Mutating an antibody against a STAS domain-containing protein

The target is a STAS domain-containing protein from Gallaecimonas.

Target sequence: MERISLPQRLTVAQTPELWGSWKGFQKQELVVDVKDVHQVDVAGLQLLLKLKLANQLTWEAHSDALYQAASLAGVEAMLALPGQQEGQS

Starting antibody Fv, numbered sequentially along each chain: VH: EVQLVESGGGLVQPGGSLRLSCAASGLTDSNDSMRWVRQAPGKGLEWVSLINNSGQTDYADSVKGRFIISRHNSKNILYLQMNSLRAEDTAVYFCARLIVRNYREVWGQGTAVTVSA VL: DIQLTQSPSFLSASVGDRVTITCRASQGIRKYLAWYQQKPGRAPKLLIYAADNLQSGVPSRFSGSGSGTVFTLTISSLQPEDFATYYCQQRYNLPYTFGQGTKLEIK

The predicted pose of the binder on its target:
Amino acid sequence: MERISLPQRLTVAQTPELWGSWKGFQKQELVVDVKDVHQVDVAGLQLLLKLKLANQLTWEAHSDALYQAASLAGVEAMLALPGQQEGQS
Amino acid sequence: EVQLVESGGGLVQPGGSLRLSCAASGLTDSNDSMRWVRQAPGKGLEWVSLINNSGQTDYADSVKGRFIISRHNSKNILYLQMNSLRAEDTAVYFCARLIVRNYREVWGQGTAVTVSA
Amino acid sequence: DIQLTQSPSFLSASVGDRVTITCRASQGIRKYLAWYQQKPGRAPKLLIYAADNLQSGVPSRFSGSGSGTVFTLTISSLQPEDFATYYCQQRYNLPYTFGQGTKLEIK
């Protein structure tokens, strides 16, 4: 299972490099760690949706910035990001 | 400690339906990926299905369109709805959970399904 | 789908022997290969993940190697409790297929 740690900024400035790294993942189960994400735009959200369309994404941790950006852009249900988690060890 | 217990197996006629359950006990992490694996009598292991914490599912071709994996959000229960059952679906069905934080797998003891006329 | 072929399918060996089981994938899977041990009437137990990483609690006599299309599981000195069926599983692409199994029996 491949692990992906999202960068602090997930914006149009980052998407070409990230897609270069991610476009090869097909039909894989990926663990996507979101803990560091602080800034997100629509291009970043679209990139995550593309990754999820081609693969099985299991989210790790929580990011308020990512969660709120997904909600504002109307893609919260499509991404199905977890809410803030309590009880993590 | 997490433990998994499957239930819902039994004897069913071809064309029938069964719903398997897998209950998790102990502390569970919402990051988990869950799956079904089956083993026909005297045969090897076959991956059947998975569900992840983002709501995505996938299935082996042999069960696609007949089996539905699902998860009850608040009860820590994994389900496998098996429809249009065939003799070749006869197997012990295991549920398994990948705890992604420490790359650990937890398996149930299995529940037996027999599809026979 | 990615097919895995194990060899041998059946192996008879004595306590203390060095045993090697091979898993061959129908296409490259990098190092995304797991090894499982299963005893009759029991659930499978993960031994090795990512081709060569020993799972916590698994005896050090077990080791894995390989990448690409050919992988091996080695038991350096066979113990009585090691008589079981061994499966490889690829974790590279869905569906996560298993090999057909290798039954290891005491000679």

All structures and binding effects described here are computed predictions, not measurements.

The first variant changes heavy-chain asparagine 53 to methionine and aspartate 58 to tyrosine. In CDR-H2, Asn53 rests against target Thr58 and Trp59 and hydrogen bonds to the Trp59 backbone, while Asp58 grazes target Gln56. Swapping in this pair is predicted to weaken binding, so the starting design remains the incumbent. No reliable pose emerges. Methionine cannot reproduce the amide's hydrogen bond, but either mutation could be responsible.

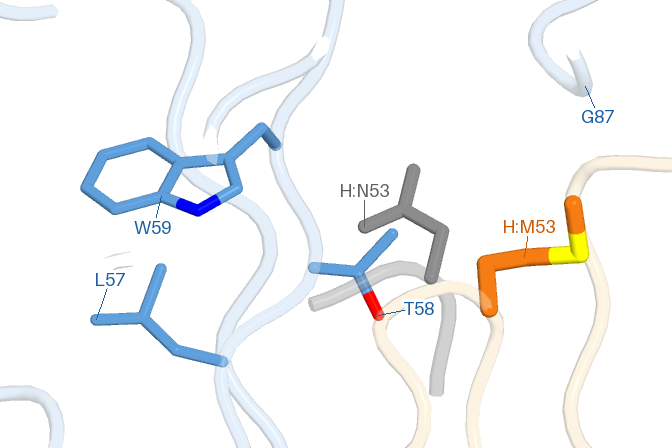
Heavy-chain asparagine 53 to methionine near target Leu57, Thr58 and Trp59, with the old side chain gray, the new one orange and target residues blue. These views use one predicted model apiece and draw its polar contacts as dashes; the description keeps to bonds found in a majority of the models.

Next come heavy-chain serine 33 to threonine and light-chain leucine 94 to glutamate. The serine, in CDR-H1, hydrogen bonds to target Glu29; the leucine, in CDR-L3, pairs backbones with target Lys27 and leans on Gln56. As for this variant, modelled binding ends up worse, and its placement is uncertain. An added carboxylate near target Glu29 may be unwelcome, though the threonine could also contribute.

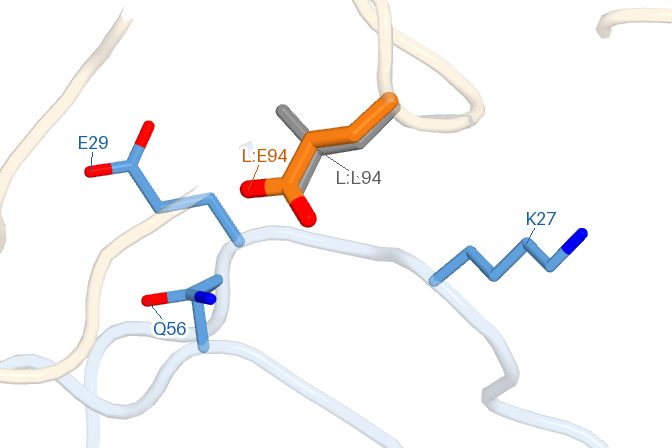
Light-chain leucine 94 to glutamate, overlaid on the earlier pose, with target Lys27, Glu29 and Gln56.

Heavy-chain tyrosine 103 to arginine is paired with light-chain tyrosine 92 to arginine. The first tyrosine, in CDR-H3, only brushes target Met1, and the second brushes target Lys27 and Gln28. The bottom line is improved predicted binding, and this variant becomes the incumbent. Light-chain Arg92 hydrogen bonds to target Gln28, a plausible source of the gain. Heavy-chain Arg103 sits near the like-charged target Arg3, which offers no obvious benefit.

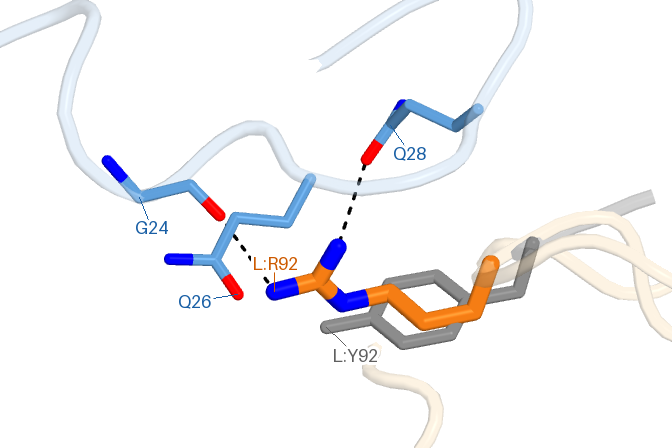
Light-chain tyrosine 92 to arginine beside target Gly24, Gln26 and Gln28.

Light-chain asparagine 93 to threonine replaces a residue that hydrogen bonds to the backbone of target Gln26. The computed verdict is improved binding, and the mutation is kept. Threonine gives up that bond and packs against target Lys27. Its compact, branched side chain may fit this target loop more snugly.

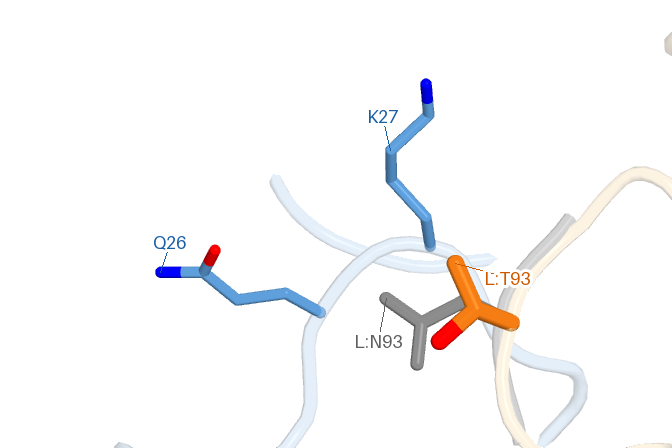
Light-chain asparagine 93 to threonine beside target Gln26 and Lys27.

Another variant combines heavy-chain asparagine 52 to tyrosine with light-chain tyrosine 96 to glutamine. The asparagine hydrogen bonds to target Gln56 and the Leu57 backbone; the tyrosine lies against target Glu29 and bonds to its backbone. These substitutions are expected to leave a much weaker binder, and they are dropped. The complex has no dependable arrangement, perhaps because contacts with two target strands are disturbed at once.

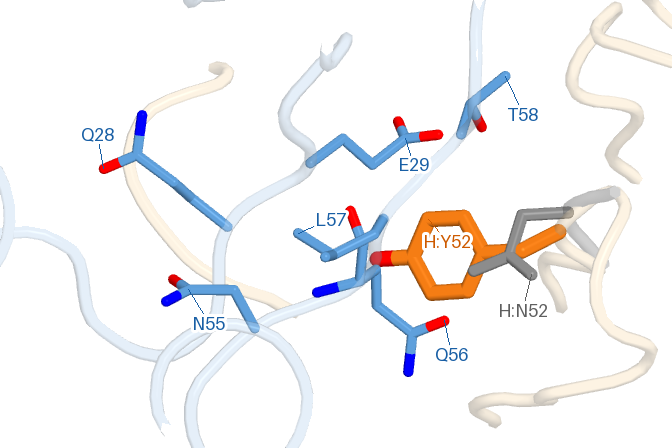
Heavy-chain asparagine 52 to tyrosine, overlaid on the earlier pose, with target Glu29, Gln56, Leu57 and Thr58.

Heavy-chain serine 33 to histidine revisits a hydrogen bond partner of target Glu29. Here the antibody is predicted to bind worse, so serine stays. Histidine bonds to target Glu29 and Thr58 and packs against both and Met1. However, heavy-chain Asn52 and Ser54 lose their packing on target Leu57 and Trp59, suggesting that in this setting the ring gains contacts at the expense of CDR-H2.

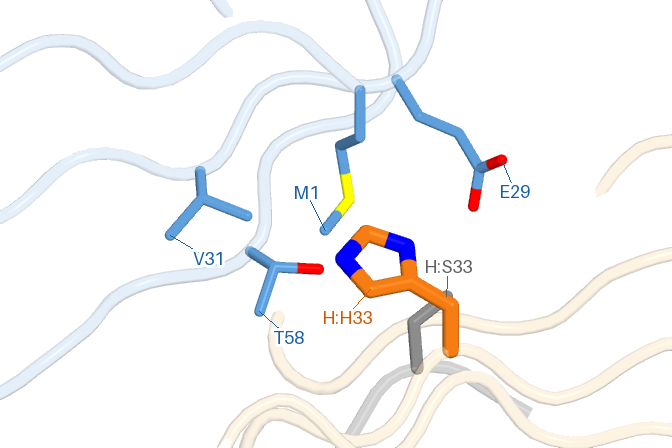
Heavy-chain serine 33 to histidine among target Met1, Glu29, Val31 and Thr58.

Heavy-chain arginine 103 to valine removes the positive charge next to target Arg3. The net result is poorer modelled binding, and arginine is retained. Valine makes no lasting target contact. The long side chain may offer something that outweighs the repulsion, but the contacts do not show what.

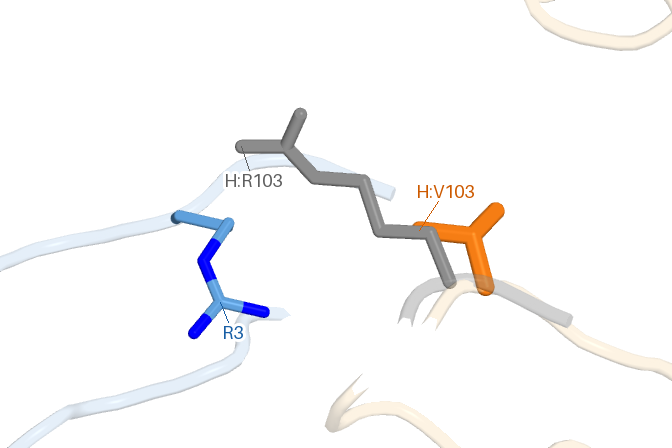
Heavy-chain arginine 103 to valine near target Arg3.

Heavy-chain leucine 50 to aspartate comes with glycine 55 to proline, both in CDR-H2. The leucine packs against target Glu29 and Gln56, while the glycine has no stable contact. Predicted binding is sharply worsened, and the incumbent stands. No credible pose is found. Aspartate would put negative charge beside target Glu29, and proline could distort the loop; either might suffice.

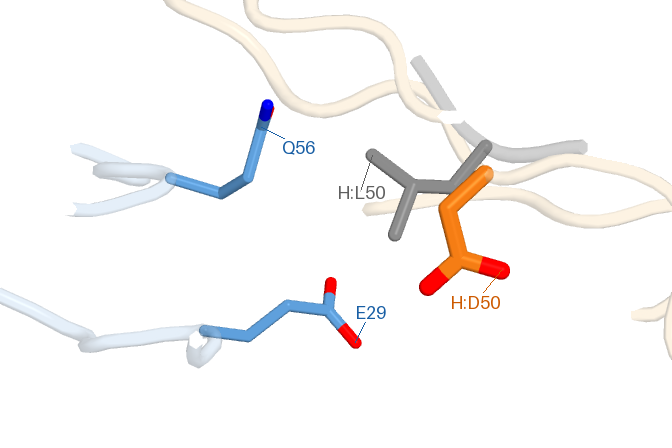
Heavy-chain leucine 50 to aspartate, overlaid on the earlier pose, with target Glu29 and Gln56.

The next variant carries heavy-chain asparagine 53 to isoleucine, serine 54 to glycine and aspartate 58 to valine, plus light-chain arginine 92 to lysine. Asn53 bonds to the target Trp59 backbone, Ser54 to target Lys52 and Leu57, and Arg92 to target Gly24 and Gln28; Asp58 skims target Gln56. Swapping these in is predicted to give a far weaker binder, so none is kept. The pose shifts. Although the valine packs on target Gln56 and the lysine still bonds to Gln28, the isoleucine and glycine scarcely reach the target. Lost CDR-H2 hydrogen bonds are a likely cause.

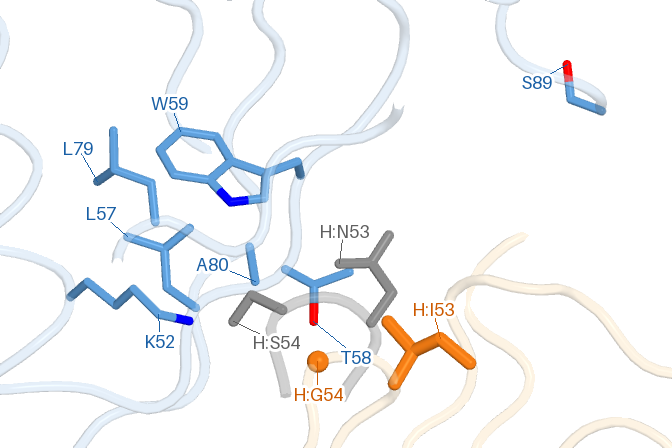
Heavy-chain serine 54 to glycine and asparagine 53 to isoleucine, with target Lys52, Leu57, Thr58 and Trp59.

Four heavy-chain mutations follow: serine 33 to asparagine, aspartate 58 to threonine, valine 100 to glutamine and arginine 101 to histidine. Ser33 bonds to target Glu29, and Val100 packs on target Val31, Thr58 and Glu60 while its backbone bonds to Arg3. Asp58 and Arg101 merely graze the target. This set ends up binding worse in the prediction and is discarded. Asn33 and the new threonine form hydrogen bonds, but His101 has no steady partner and Gln100 touches the target only lightly. Losing the valine's nonpolar packing may outweigh the polar gains.

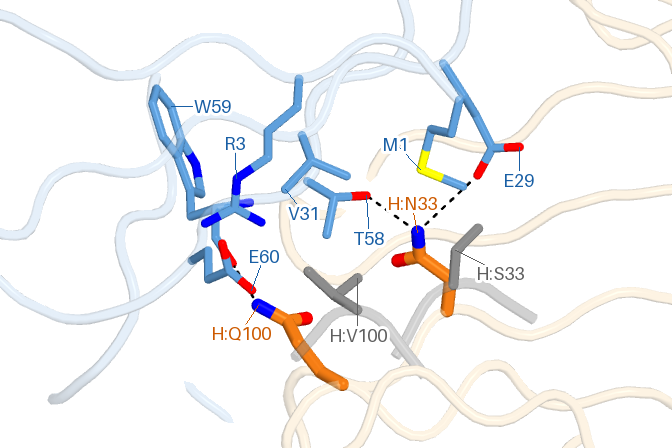
Heavy-chain valine 100 to glutamine and serine 33 to asparagine, with target Arg3, Glu29, Val31, Thr58 and Glu60.

Heavy-chain leucine 50 to glycine accompanies light-chain arginine 92 to proline. The leucine covers target Glu29 and Gln56, and the arginine bonds to target Gly24 and Gln28. The upshot is poorer computed binding, leaving the incumbent in place. Proline packs on target Met1 and Glu29 and pairs backbones with Glu29, but glycine loses contact, and heavy-chain Val100 and light-chain Tyr96 each lose a hydrogen bond. The new contacts apparently do not repay these losses.

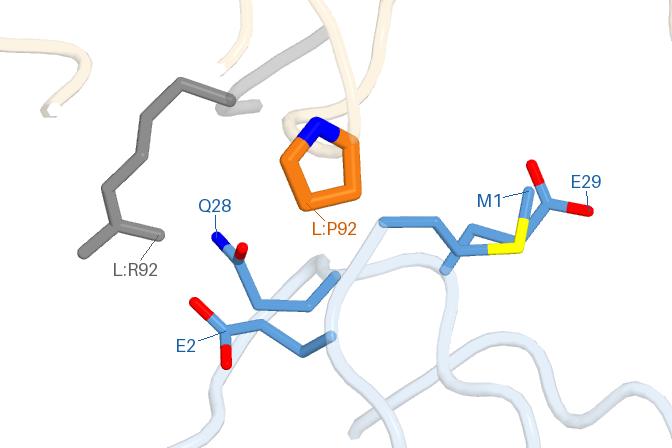
Light-chain arginine 92 to proline, with the earlier antibody overlaid on the new pose, near target Met1, Glu2, Gln28 and Glu29.

Heavy-chain asparagine 52 to threonine and serine 54 to threonine alter two residues that hydrogen bond to the backbone of target Leu57. The predicted verdict is greatly worsened binding, and both are set aside. The pose cannot be determined with confidence. Threonine is polar too, but its branching may spoil the geometry needed to meet this strand.

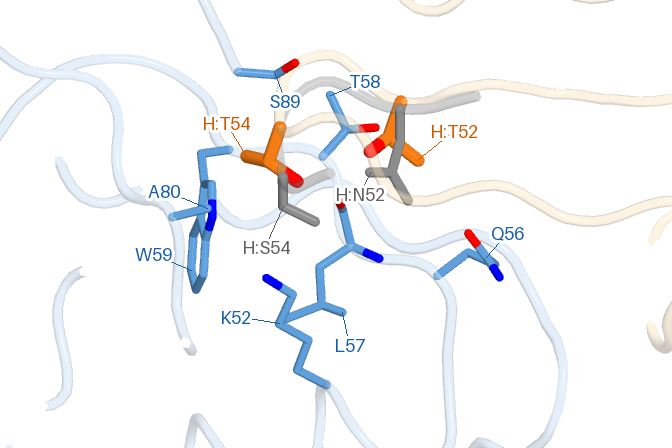
Heavy-chain serine 54 and asparagine 52, each to threonine, overlaid on the earlier pose, with target Lys52, Gln56, Leu57 and Trp59.

Heavy-chain serine 33 to histidine and threonine 57 to asparagine now join light-chain tyrosine 32 to asparagine and threonine 93 to arginine. Ser33 bonds to target Glu29, the Thr57 backbone to target Gln56, and Tyr32, in CDR-L1, to target Glu2; Thr93 rests on target Lys27. Swapping in all four is predicted to give a much stronger binder, the new incumbent. His33 bridges target Glu29 and Thr58, Asn57 keeps the backbone bond, and Asn32 both bonds to and packs on target Glu2. Arg93 bonds to target Gln28 and the Gly24 and Gln26 backbones, as suits a side chain rich in donors. Heavy-chain Ser54 and Gln56 also gain bonds to target Lys52, though Asn52 and Asn53 lose some contacts. Histidine alone was unfavorable, so the gain probably depends on its companions, none of which can be credited individually.

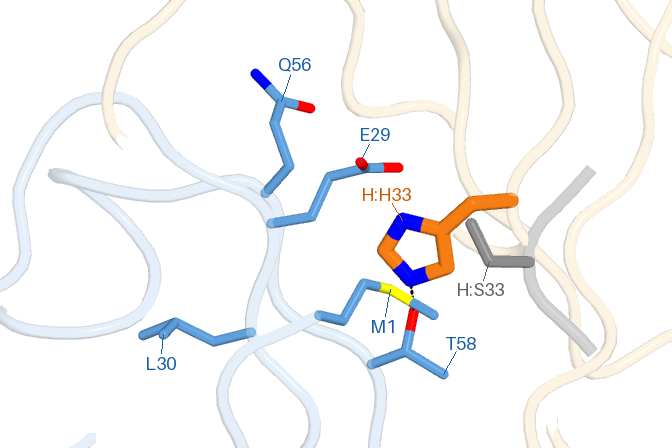
Heavy-chain serine 33 to histidine among target Met1, Glu29, Gln56 and Thr58.

Heavy-chain arginine 101 to phenylalanine changes a CDR-H3 residue that just brushes target Gln88 and Ser89. With it, the antibody is expected to bind far worse, and arginine stays. Phenylalanine only skims target Glu60, and heavy-chain Arg103 stops packing on target Arg3. The loop may be perturbed, but these small changes hardly explain so large a drop.

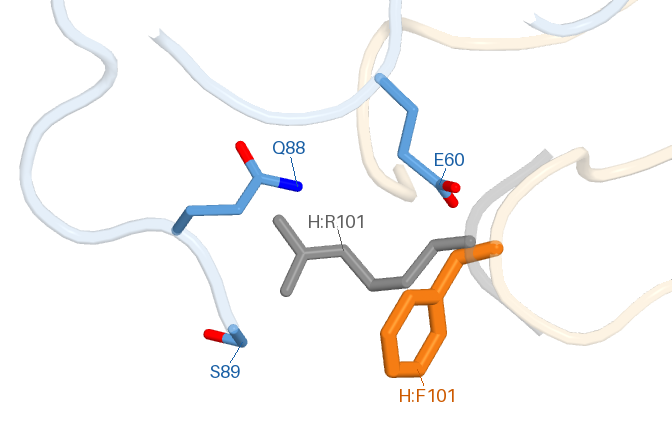
Heavy-chain arginine 101 to phenylalanine near target Glu60, Gln88 and Ser89.

Heavy-chain glutamine 56 to histidine replaces a residue that hydrogen bonds to the backbones of target Lys52, Asn55 and Leu57, and to the Lys52 side chain. The bottom line is much poorer predicted binding, so glutamine remains. Histidine makes only glancing contact, and heavy-chain Asn52 trades its bond to target Leu57 for one to target Gln56. A rigid ring probably cannot match the flexible amide's reach and arrangement of donors and acceptor.

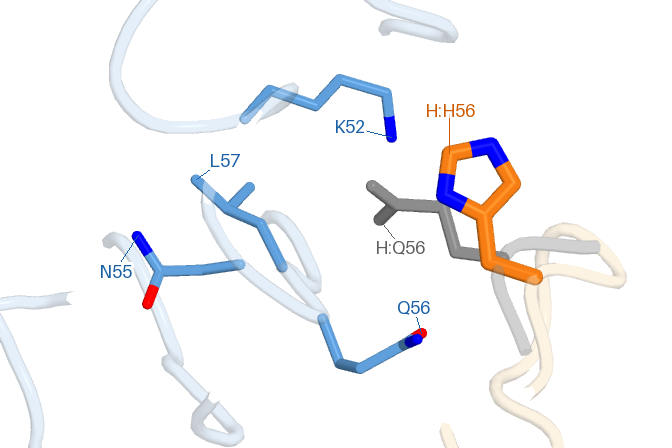
Heavy-chain glutamine 56 to histidine beside target Lys52, Asn55, Gln56 and Leu57.

Heavy-chain arginine 35 to methionine changes the CDR-H1 residue that forms a salt bridge with target Glu29. In the model, binding is severely worsened, and the mutation is rejected. Methionine holds no target contact, and new light-chain bonds to target Gln28 do not compensate. The enclosed carboxylate of target Glu29 likely needs a positive partner.

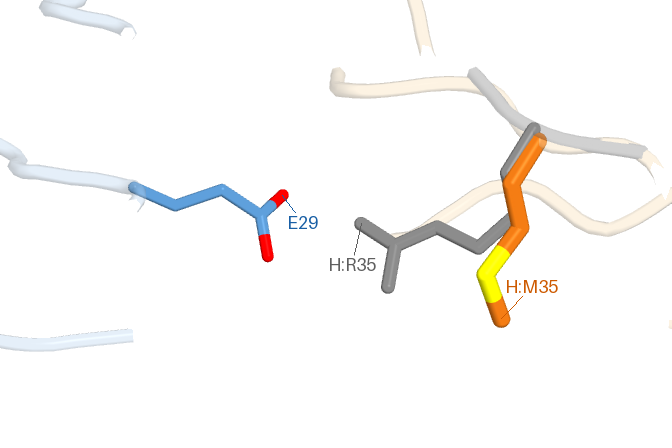
Heavy-chain arginine 35 to methionine opposite target Glu29.

Heavy-chain methionine 34 to serine is combined with leucine 98 to isoleucine. The methionine has no regular target contact, while the leucine, in CDR-H3, packs against target Met1. The pair is predicted to leave a stronger binder and is carried forward. Serine also stays clear of the target, and isoleucine still packs on target Met1. A subtle change in fit or loop support is possible, but the contacts leave the gain unexplained.

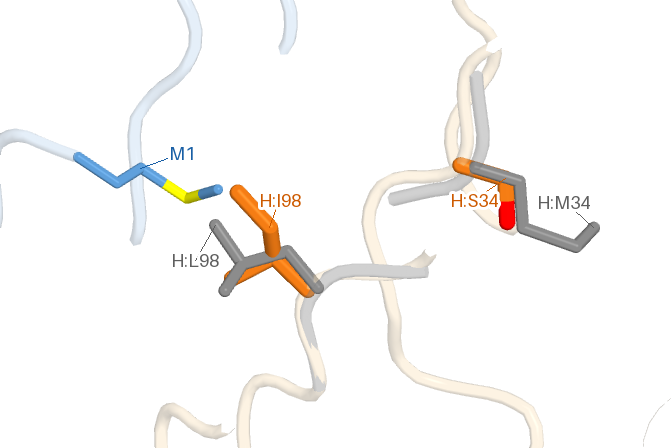
Heavy-chain leucine 98 to isoleucine and methionine 34 to serine, with target Met1.

Heavy-chain aspartate 29 to asparagine neutralizes a CDR-H1 residue with no persistent target contact. As for this mutation, computed binding ends up far worse, and aspartate is kept. Asparagine is equally detached; heavy-chain His33 gains packing on target Gln56, while Asn52 loses it on target Thr58. These shifts do not account for the size of the effect.

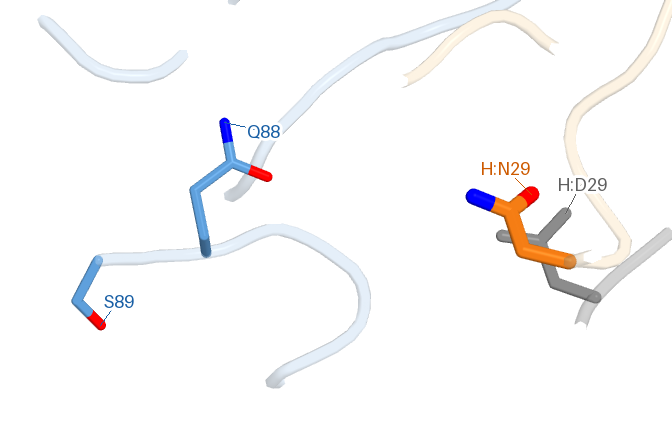
Heavy-chain aspartate 29 to asparagine, with target Gln88 and Ser89.

The best design is therefore the incumbent, which has a confidently modelled interface and is predicted to bind far better than the start. It carries heavy-chain His33, Ser34, Asn57, Ile98 and Arg103, and light-chain Asn32, Arg92 and Arg93.

Final sequence: VH: EVQLVESGGGLVQPGGSLRLSCAASGLTDSNDHSRWVRQAPGKGLEWVSLINNSGQNDYADSVKGRFIISRHNSKNILYLQMNSLRAEDTAVYFCARIIVRNRREVWGQGTAVTVSA VL: DIQLTQSPSFLSASVGDRVTITCRASQGIRKNLAWYQQKPGRAPKLLIYAADNLQSGVPSRFSGSGSGTVFTLTISSLQPEDFATYYCQQRRRLPYTFGQGTKLEIK

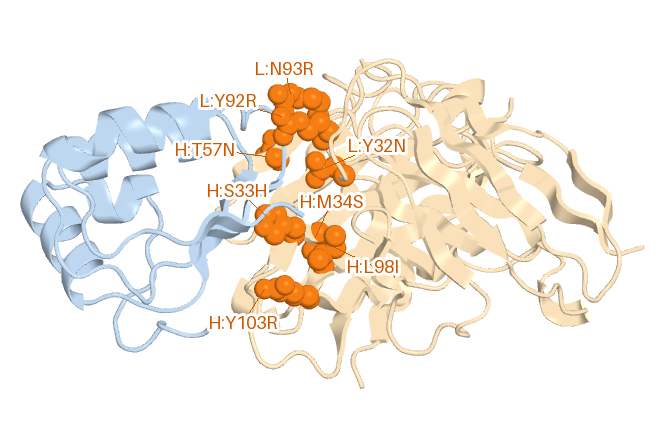
The final complex, with the target pale blue, the antibody pale orange and side chains that differ from the start as orange spheres.

The predictions favor a binder that surrounds target Glu29, with a positive charge at heavy-chain 35, nonpolar packing at heavy-chain 50 and hydrogen bonding from light-chain Tyr96. Histidine at heavy-chain 33 joins this group, but is favored only alongside other mutations. The target stretch from Lys52 to Trp59 calls for precisely placed polar side chains, most clearly glutamine at heavy-chain 56, and probably Asn52, Asn53 and Ser54 too. The target loop from Gly24 to Gln28 suits long hydrogen bond donors such as light-chain Arg92 and Arg93, while branched nonpolar residues at heavy-chain 98 and 100 cover target Met1 and Val31.

The predictions discourage removing the salt bridge and, less certainly, adding acids near target Glu29 or bulk and branching along the CDR-H2 contact. They also favor keeping heavy-chain Asp29, Arg101 and Arg103, whose sparse or seemingly unfavorable contacts understate the predicted cost of replacing them.